The target is a Caulobacter protein of the polyketide cyclase / dehydrase and lipid transport family.

Target sequence: MILETEIDIAAPPTKVWRTLSEFGAYPRWHPHWEIEGVPVQGARLYIRIGSNPEKRMRVRARVIGMAPGEEVAFRSGPFFARSYEYFRLEPSKRGTLLRHTNEITGLAALQFKFKEEYEKLVRIYDFRLEALAKYVTTSTPLKAVARSRPRTRI

Starting minibinder sequence: GRHVFPINLAGVDIVVVVEVDGDDSDGTAHYVADDNVDVEVYLIRIPGTDLAIVAVVVVDDDVDDDDDSYALVVVNLVTGEIVSEYEYERQ

Predicted structure:
Amino acid sequence: MILETEIDIAAPPTKVWRTLSEFGAYPRWHPHWEIEGVPVQGARLYIRIGSNPEKRMRVRARVIGMAPGEEVAFRSGPFFARSYEYFRLEPSKRGTLLRHTNEITGLAALQFKFKEEYEKLVRIYDFRLEALAKYVTTSTPLKAVARSRPRTRI
Amino acid sequence: GRHVFPINLAGVDIVVVVEVDGDDSDGTAHYVADDNVDVEVYLIRIPGTDLAIVAVVVVDDDVDDDDDSYALVVVNLVTGEIVSEYEYERQ
């Protein structure tokens, strides 16, 4: 089974890619994941997964794609129920077009033969992409923390 | 509802807990085992049925990810009945 979702983000590809590759910062924006591991091709990761941060399950994963400005990709799950997730970036008129491709193999694919379960997964991935877009477009690093002037665009 | 069943896998005693939201048969799974044992538990619903596959993996960081011991348990989420079970133990 392959599921694809996308979002156009008003930020440059380098900023979007940096956010995806900063694994330790995922709790700041990602609604379901906490990642343990280094952002290096082939590295083993541990992902704590769940909507309730106090009830997350820790699973093994691996970095299968790490191309600066272009891709971050993960493989997770046991061989009989595996998930491949590719986050691919390209420039767009507004900033970045982010495409998320999820390939699900083995037993995990069974529950997505039915349209209702497939649509639930689409909504989950849309929610995650919207959280990323919101974080990237509203998280402007401010160096002058005690600035007194209004925060307006001229 | 809540369903609890023991398994012994790779010499490890694991108690699997399946929690079912009472109105929609939506389930989650977790486990209880010895503190020095690392386990992954997955719940895979079979749509159009009351059944789920509960996959339990005993993680050994010293072996290939593809050679861990595992169990596949088919559970009725409404009744808690174990319909079938398959186990593989790494040698």
């Amino acid at each position: 089974m392959i599921l694809e979702t996308e979002i156009d983000i008003a930020a440059p590809p380098t900023k979007v890619w940096r956010t995806l590759s900063e694994f330790g910062a995922y709790p700041r924006w990602h609604p379901h994941w906490e990642i343990e591991g280094v952002p290096v091709q082939g590295a083993r990761l541990y992902i704590r997964i769940g909507s309730n941060p106090e009830k997350r399950m820790r699973v093994r994963a691996r970095v299968i794609g790490m191309a600066p400005g272009e891709e971050v990709a993960f493989r997770s799950g046991p061989f009989f129920a595996r998930s491949y997730e590719y986050f691919r970036l390209e420039p767009s008129k507004r900033g970045t077009l982010l495409r998320h491709t999820n390939e699900i193999t083995g037993l995990a694919a069974l529950q997505f033969k039915f349209k209702e379960e497939y649509e639930k997964l689409v909504r989950i991935y849309d929610f995650r992409l919207e959280a990323l877009a919101k974080y990237v477009t509203t998280s402007t690093p401010l160096k002058a923390v005690a600035r007194s002037r209004p925060r307006t665009r001229i | 509802g809540r369903h609890v069943f023991p398994i012994n896998l790779a010499g490890v005693d694991i108690v699997v807990v399946v929690e079912v939201d009472g109105d929609d048969s939506d389930g989650t799974a977790h486990y209880v085992a010895d503190d020095n044992v690392d386990v992954e538990v997955y719940l895979i619903r079979i749509p159009g049925t009351d059944l789920a596959i509960v996959a339990v993996v005993v993680v050994d960081d010293d072996v290939d990810d593809d050679d861990d011991s595992y169990a596949l348990v088919v559970v009725n989420l409404v009744t808690g009945e174990i319909v079938s079970e398959y186990e593989y133990e790494r040698q």

All structures and binding outcomes here are computed predictions rather than measurements.

Design 1, V41L/I44K/V59Q/L72M: predicted affinity declines steeply from the parent, here the starting sequence. No reliable binding mode emerges. Binder I44 normally rests against target L107 and A108, so a charge there is a plausible cause, though the substitutions are not tested separately.

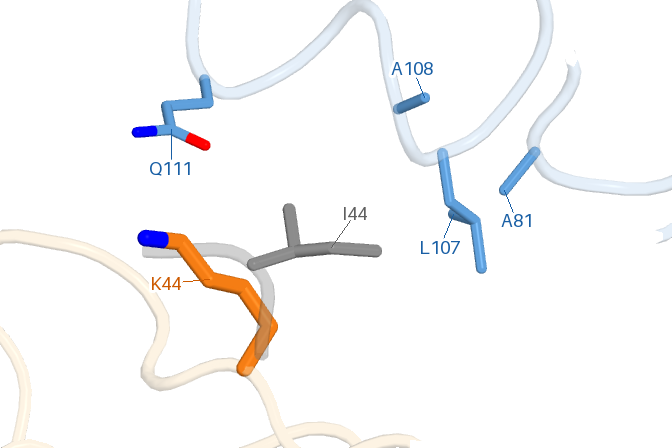
I44K near target L107, A108 and Q111, with the old side chain gray, the new one orange and target residues blue. Throughout, dashed lines are the polar contacts of just the one model drawn; the discussion ignores those that don't recur across predictions.

Design 2. With Y70M introduced, predicted affinity falls sharply. Methionine still touches target F79 and F80, but binder E40 loses contacts with target V59 and the R60 backbone, and binder R45 loses its salt bridge to target E117. The phenylalanines may need an aromatic partner to seat the binder.

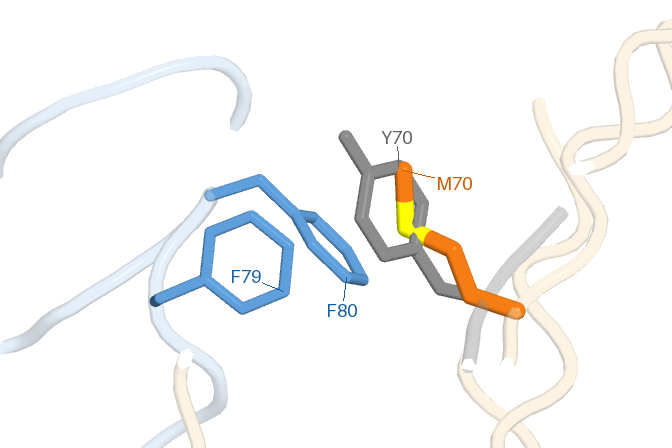
Y70M beside target F79 and F80.

Design 3. The binder bearing E40K is predicted to engage the target less tightly than the parent does. Glutamate touches target V59 and holds R60 by a salt bridge and a hydrogen bond to its backbone; lysine only bonds to the target R58 backbone. A positive charge probably suits this arginine-rich strand poorly.

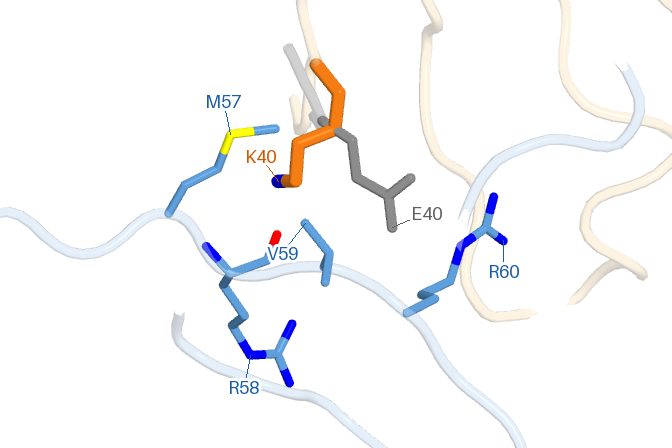
E40K beside target R58, V59 and R60.

Design 4. The binder is modified through E85R, and its predicted affinity rises. Neither side chain at this strand position makes steady contact with the target, so there is no direct explanation. Elsewhere, binder P47 and I53 gain packing against target K113 and L107, respectively, and the binder V63 backbone bonds to target R44. This design becomes the parent.

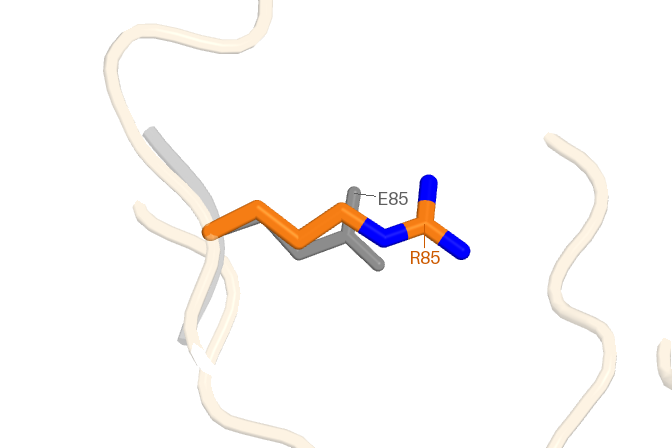
E85R, with no target residue near enough to be drawn.

Design 5. The thing to know about I44Y/V59W/D68K/L72E is that it greatly weakens the predicted interaction. The binder cannot be placed with confidence. L72E puts a charge where leucine meets target F80 and L107, and D68K reverses a charge paired with target R60. Either could be costly, as could the added bulk at binder positions 44 and 59.

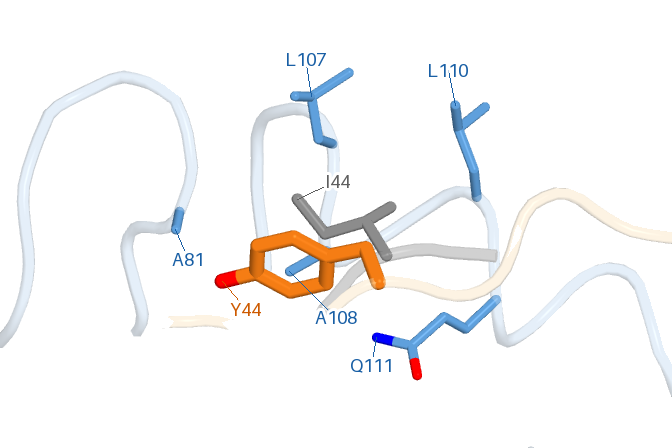
I44Y near target L107, A108, L110 and Q111.

Design 6, E40A/Y42W/D64E/I82E: predicted affinity improves over the parent. On the binder's fourth strand, Y42 touches only target P78, whereas W42 spans M57, V59 and P78. Binder A40 trades glutamate's contacts with target V59 and R60 for packing against M57. In the binder's loops, position 64 still only grazes the target and position 82 makes no steady contact. A larger ring beside a smaller neighbor may cover this nonpolar patch better, but no substitution is isolated. All four join E85R in the new parent.

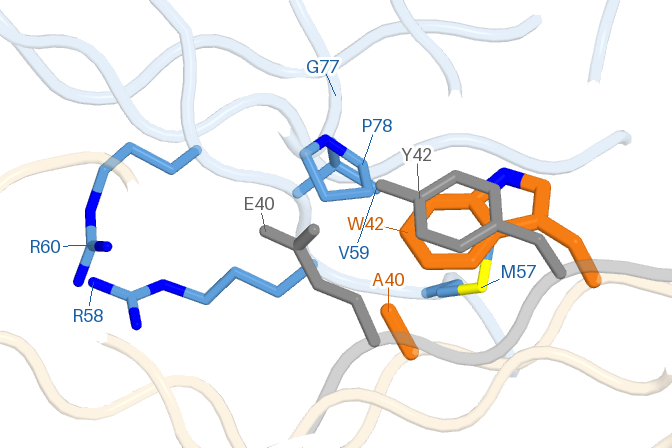
E40A/Y42W beside target M57, V59, R60 and P78.

Design 7. With I46N introduced, predicted affinity falls. Both side chains merely brush target F114, yet the neighbors lose contacts: binder R45 with target F114 and E116, and binder P47 with target L110. Isoleucine may help hold this loop in shape.

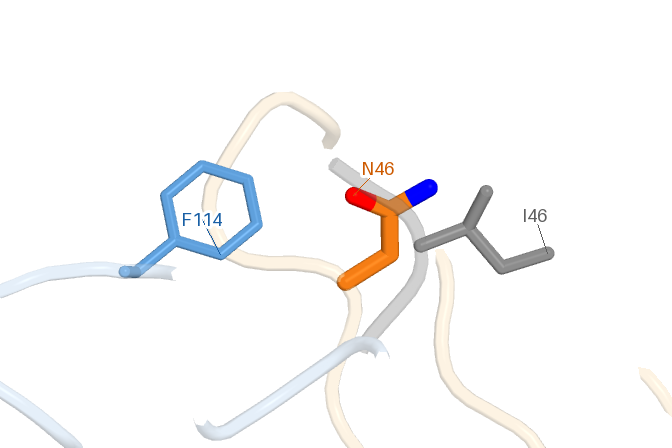
I46N near target F114.

Design 8. The binder bearing I44F/I46M/D61V/L72A is predicted to engage the target far less tightly than the parent does. Binder F44 reaches target F80, A81 and A108 as well as L107, and binder M46 stays peripheral. However, L72A gives up packing against target F80 and L107, while D61V loses the hydrogen bonds to target R44 and Y46 and the salt bridge to R58. These losses may outweigh the broader contact at position 44.

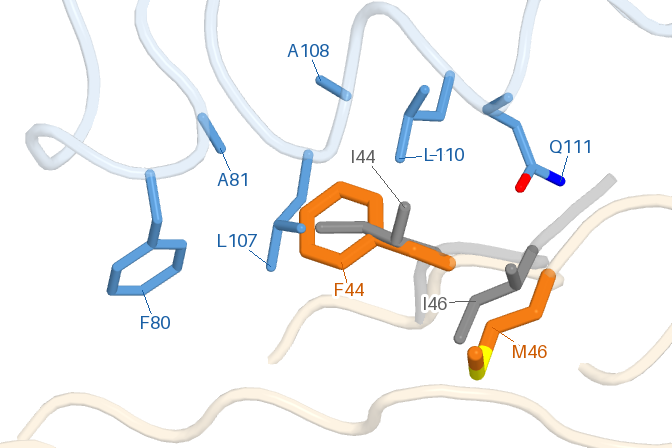
I44F/I46M with target F80, A81, L107 and A108.

Design 9. The binder is modified through D61A, and its predicted affinity falls. Alanine keeps the loop's backbone hydrogen bond to target R44 but loses the salt bridge to R58 and both the packing and the hydrogen bond with Y46. As a lone substitution, it points to a contribution from the aspartate side chain itself.

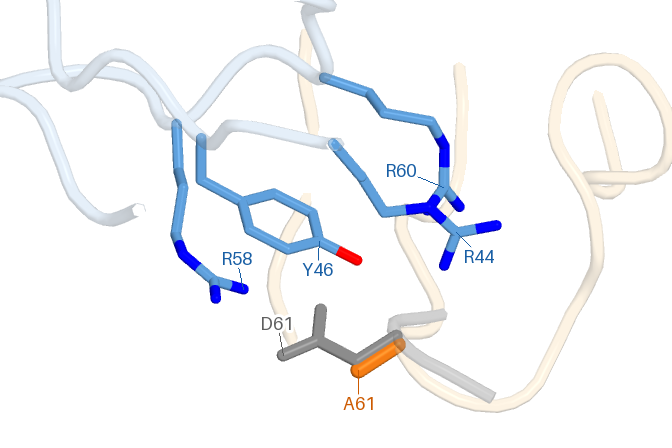
D61A beside target R44, Y46 and R58.

Design 10. The thing to know about D26Y/V41M/W42Y/V57F is that it weakens the predicted interaction. D26Y removes a negative charge near target E116 and E117, V57F adds contact with target F80, and V41M stays marginal. Meanwhile, W42Y gives up packing across target M57, V59 and P78, and binder A55 and Y70 lose target F80 and F79, respectively. The result fits a useful role for tryptophan, though crowding by the new phenylalanine is also possible.

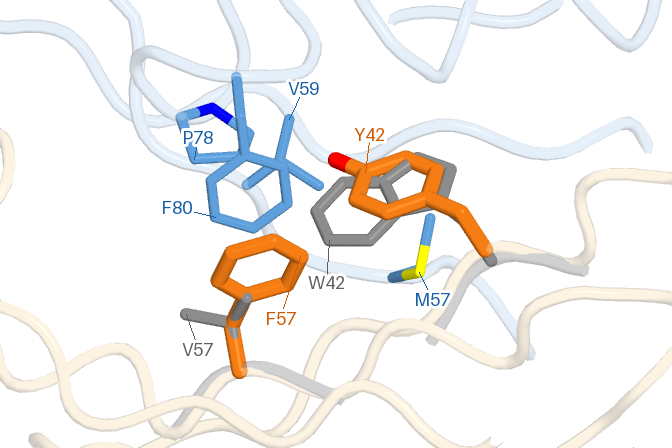
W42Y/V57F beside target M57, V59, P78 and F80.

Design 11, L72Y: predicted affinity shows no clear departure from the parent. Like leucine, tyrosine lies against target F80 and L107, suggesting that this strand position has room for a ring. Contacts elsewhere shift both ways, with binder W42 gaining target F80 and A81 and binder V59 losing target Y46. The parent keeps L72.

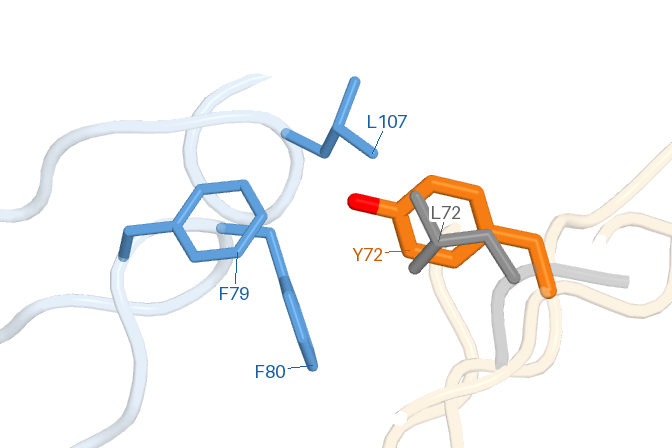
L72Y beside target F79, F80 and L107.

Design 12. With D38N/A40K/L43V/R45K introduced, predicted affinity drops steeply, and no dependable complex is modelled. D38N removes the charge paired with target R58, while A40K again places lysine by the target's basic strand. R45K may also disturb the arginine's contacts with target Q111, F114 and E116. The individual effects cannot be separated.

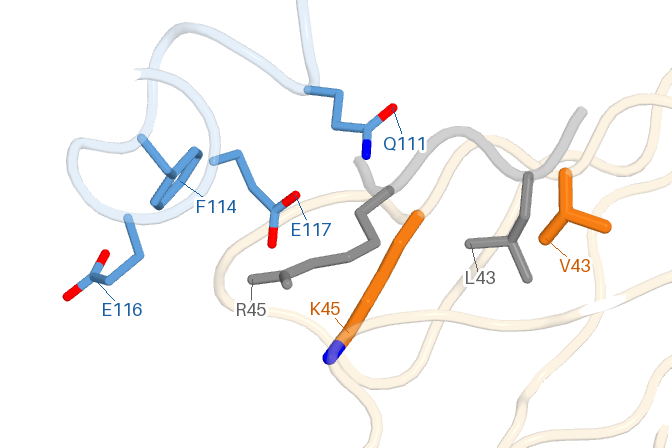
L43V/R45K near target Q111, F114 and E116.

Design 13. The binder bearing D60Y is expected to engage the target less tightly than the parent does. Its backbone hydrogen bond to target R60 persists, but neighboring binder V59 and D61 no longer pack against target Y46. Tyrosine may reshape the loop, and it removes a negative charge near a basic surface.

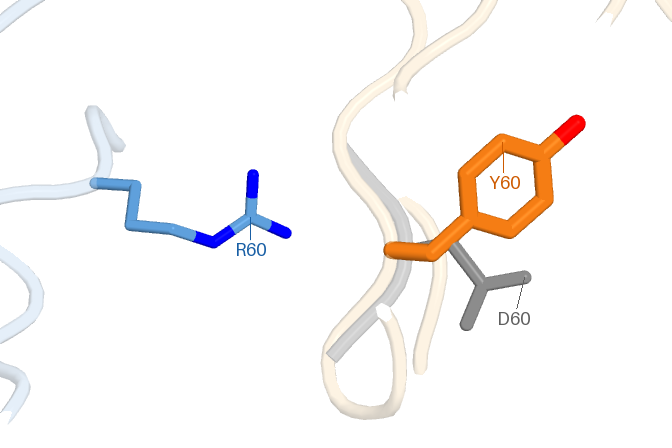
D60Y beside target R60.

Design 14. The binder is modified through D26E/I44V/R45Q/Y70H, and its predicted affinity falls sharply. Its placement is too uncertain to read new contacts. In the parent, I44 meets target L107, R45 pairs with target E116, and Y70 covers target F79 and F80. Shrinking all three side chains and removing the arginine's charge may undermine several anchors at once.

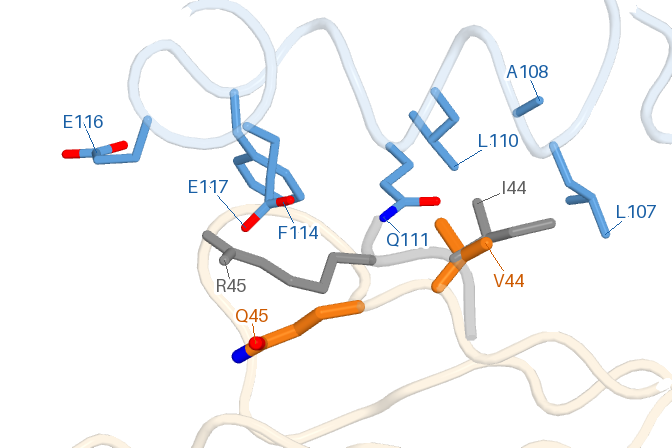
I44V/R45Q near target L107, Q111, F114 and E116.

Design 15. The thing to know about R45N/P47Q/D60E/D61N is that it weakens the predicted interaction. Binder N45 only skims target Q111, losing F114 and E116, and binder Q47 keeps target F114 but loses L110 and K113. D60E preserves its backbone bond, while D61N exchanges the salt bridge to target R58 for a hydrogen bond. Lost charge pairs and thinner packing may both contribute.

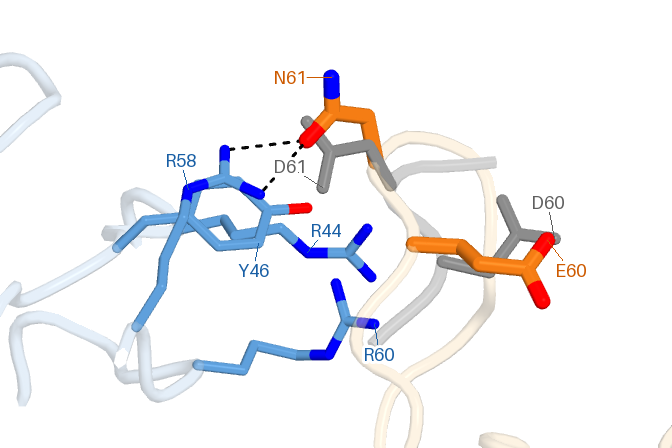
D60E/D61N beside target R44, Y46, R58 and R60.

Design 16, D65Y: predicted affinity declines from the parent. This loop aspartate forms salt bridges with target R44, R60, R62 and R75. Tyrosine instead leans on target R60 and R75 and bonds to the backbone of R60 and G77, while binder D61 and V63 lose their backbone bonds to target R44. Neutral contacts apparently cannot replace a charge within this arginine cluster.

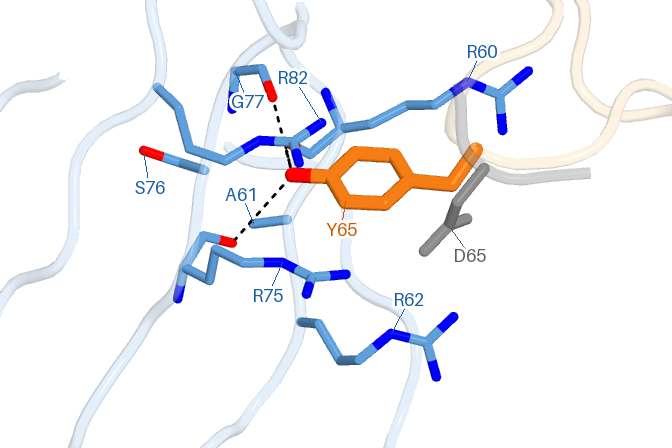
D65Y among target R60, R62, R75 and G77.

The best overall is design 6, which carries E40A/Y42W/D64E/I82E/E85R and is predicted to bind far better than the starting sequence.

Final sequence: GRHVFPINLAGVDIVVVVEVDGDDSDGTAHYVADDNVDVAVWLIRIPGTDLAIVAVVVVDDDVEDDDDSYALVVVNLVTGEEVSRYEYERQ

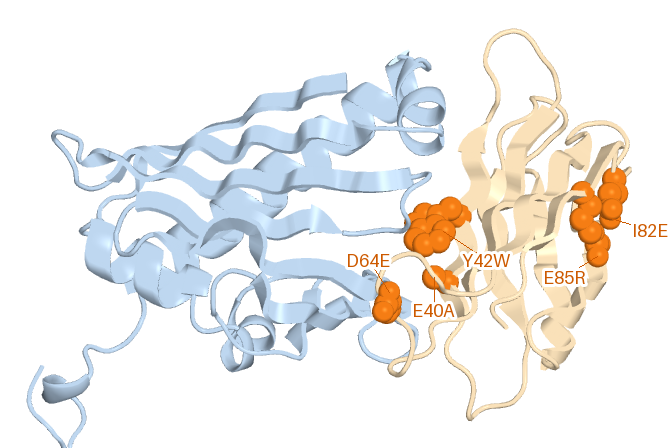
The final complex, with the target pale blue, the binder pale orange and side chains that differ from the start as orange spheres.

The predictions favor a binder that meets the target's arginines with acidic loop residues. Single substitutions support aspartate at binder positions 60, 61 and 65, and binder D38, D66 and D68 add modelled salt bridges. By the target's helix the charge preference appears to reverse: binder R45 pairs with target E116, while binder P47 packs nearby and I46 may support both.

For the nonpolar surface, the predictions favor binder Y70 against target F79 and F80, and leucine or tyrosine at binder position 72 against target F80 and L107. Binder W42 with a small A40 over target M57, V59 and P78, and binder I44 against target L107, also look favorable, though only combined substitutions support them. Binder R85 is favored without any steady contact. The changes to avoid are lysine at position 40, neutral replacements for the loop aspartates, asparagine at 46, methionine at 70 and, less certainly, charged or very small side chains at 44 and 72.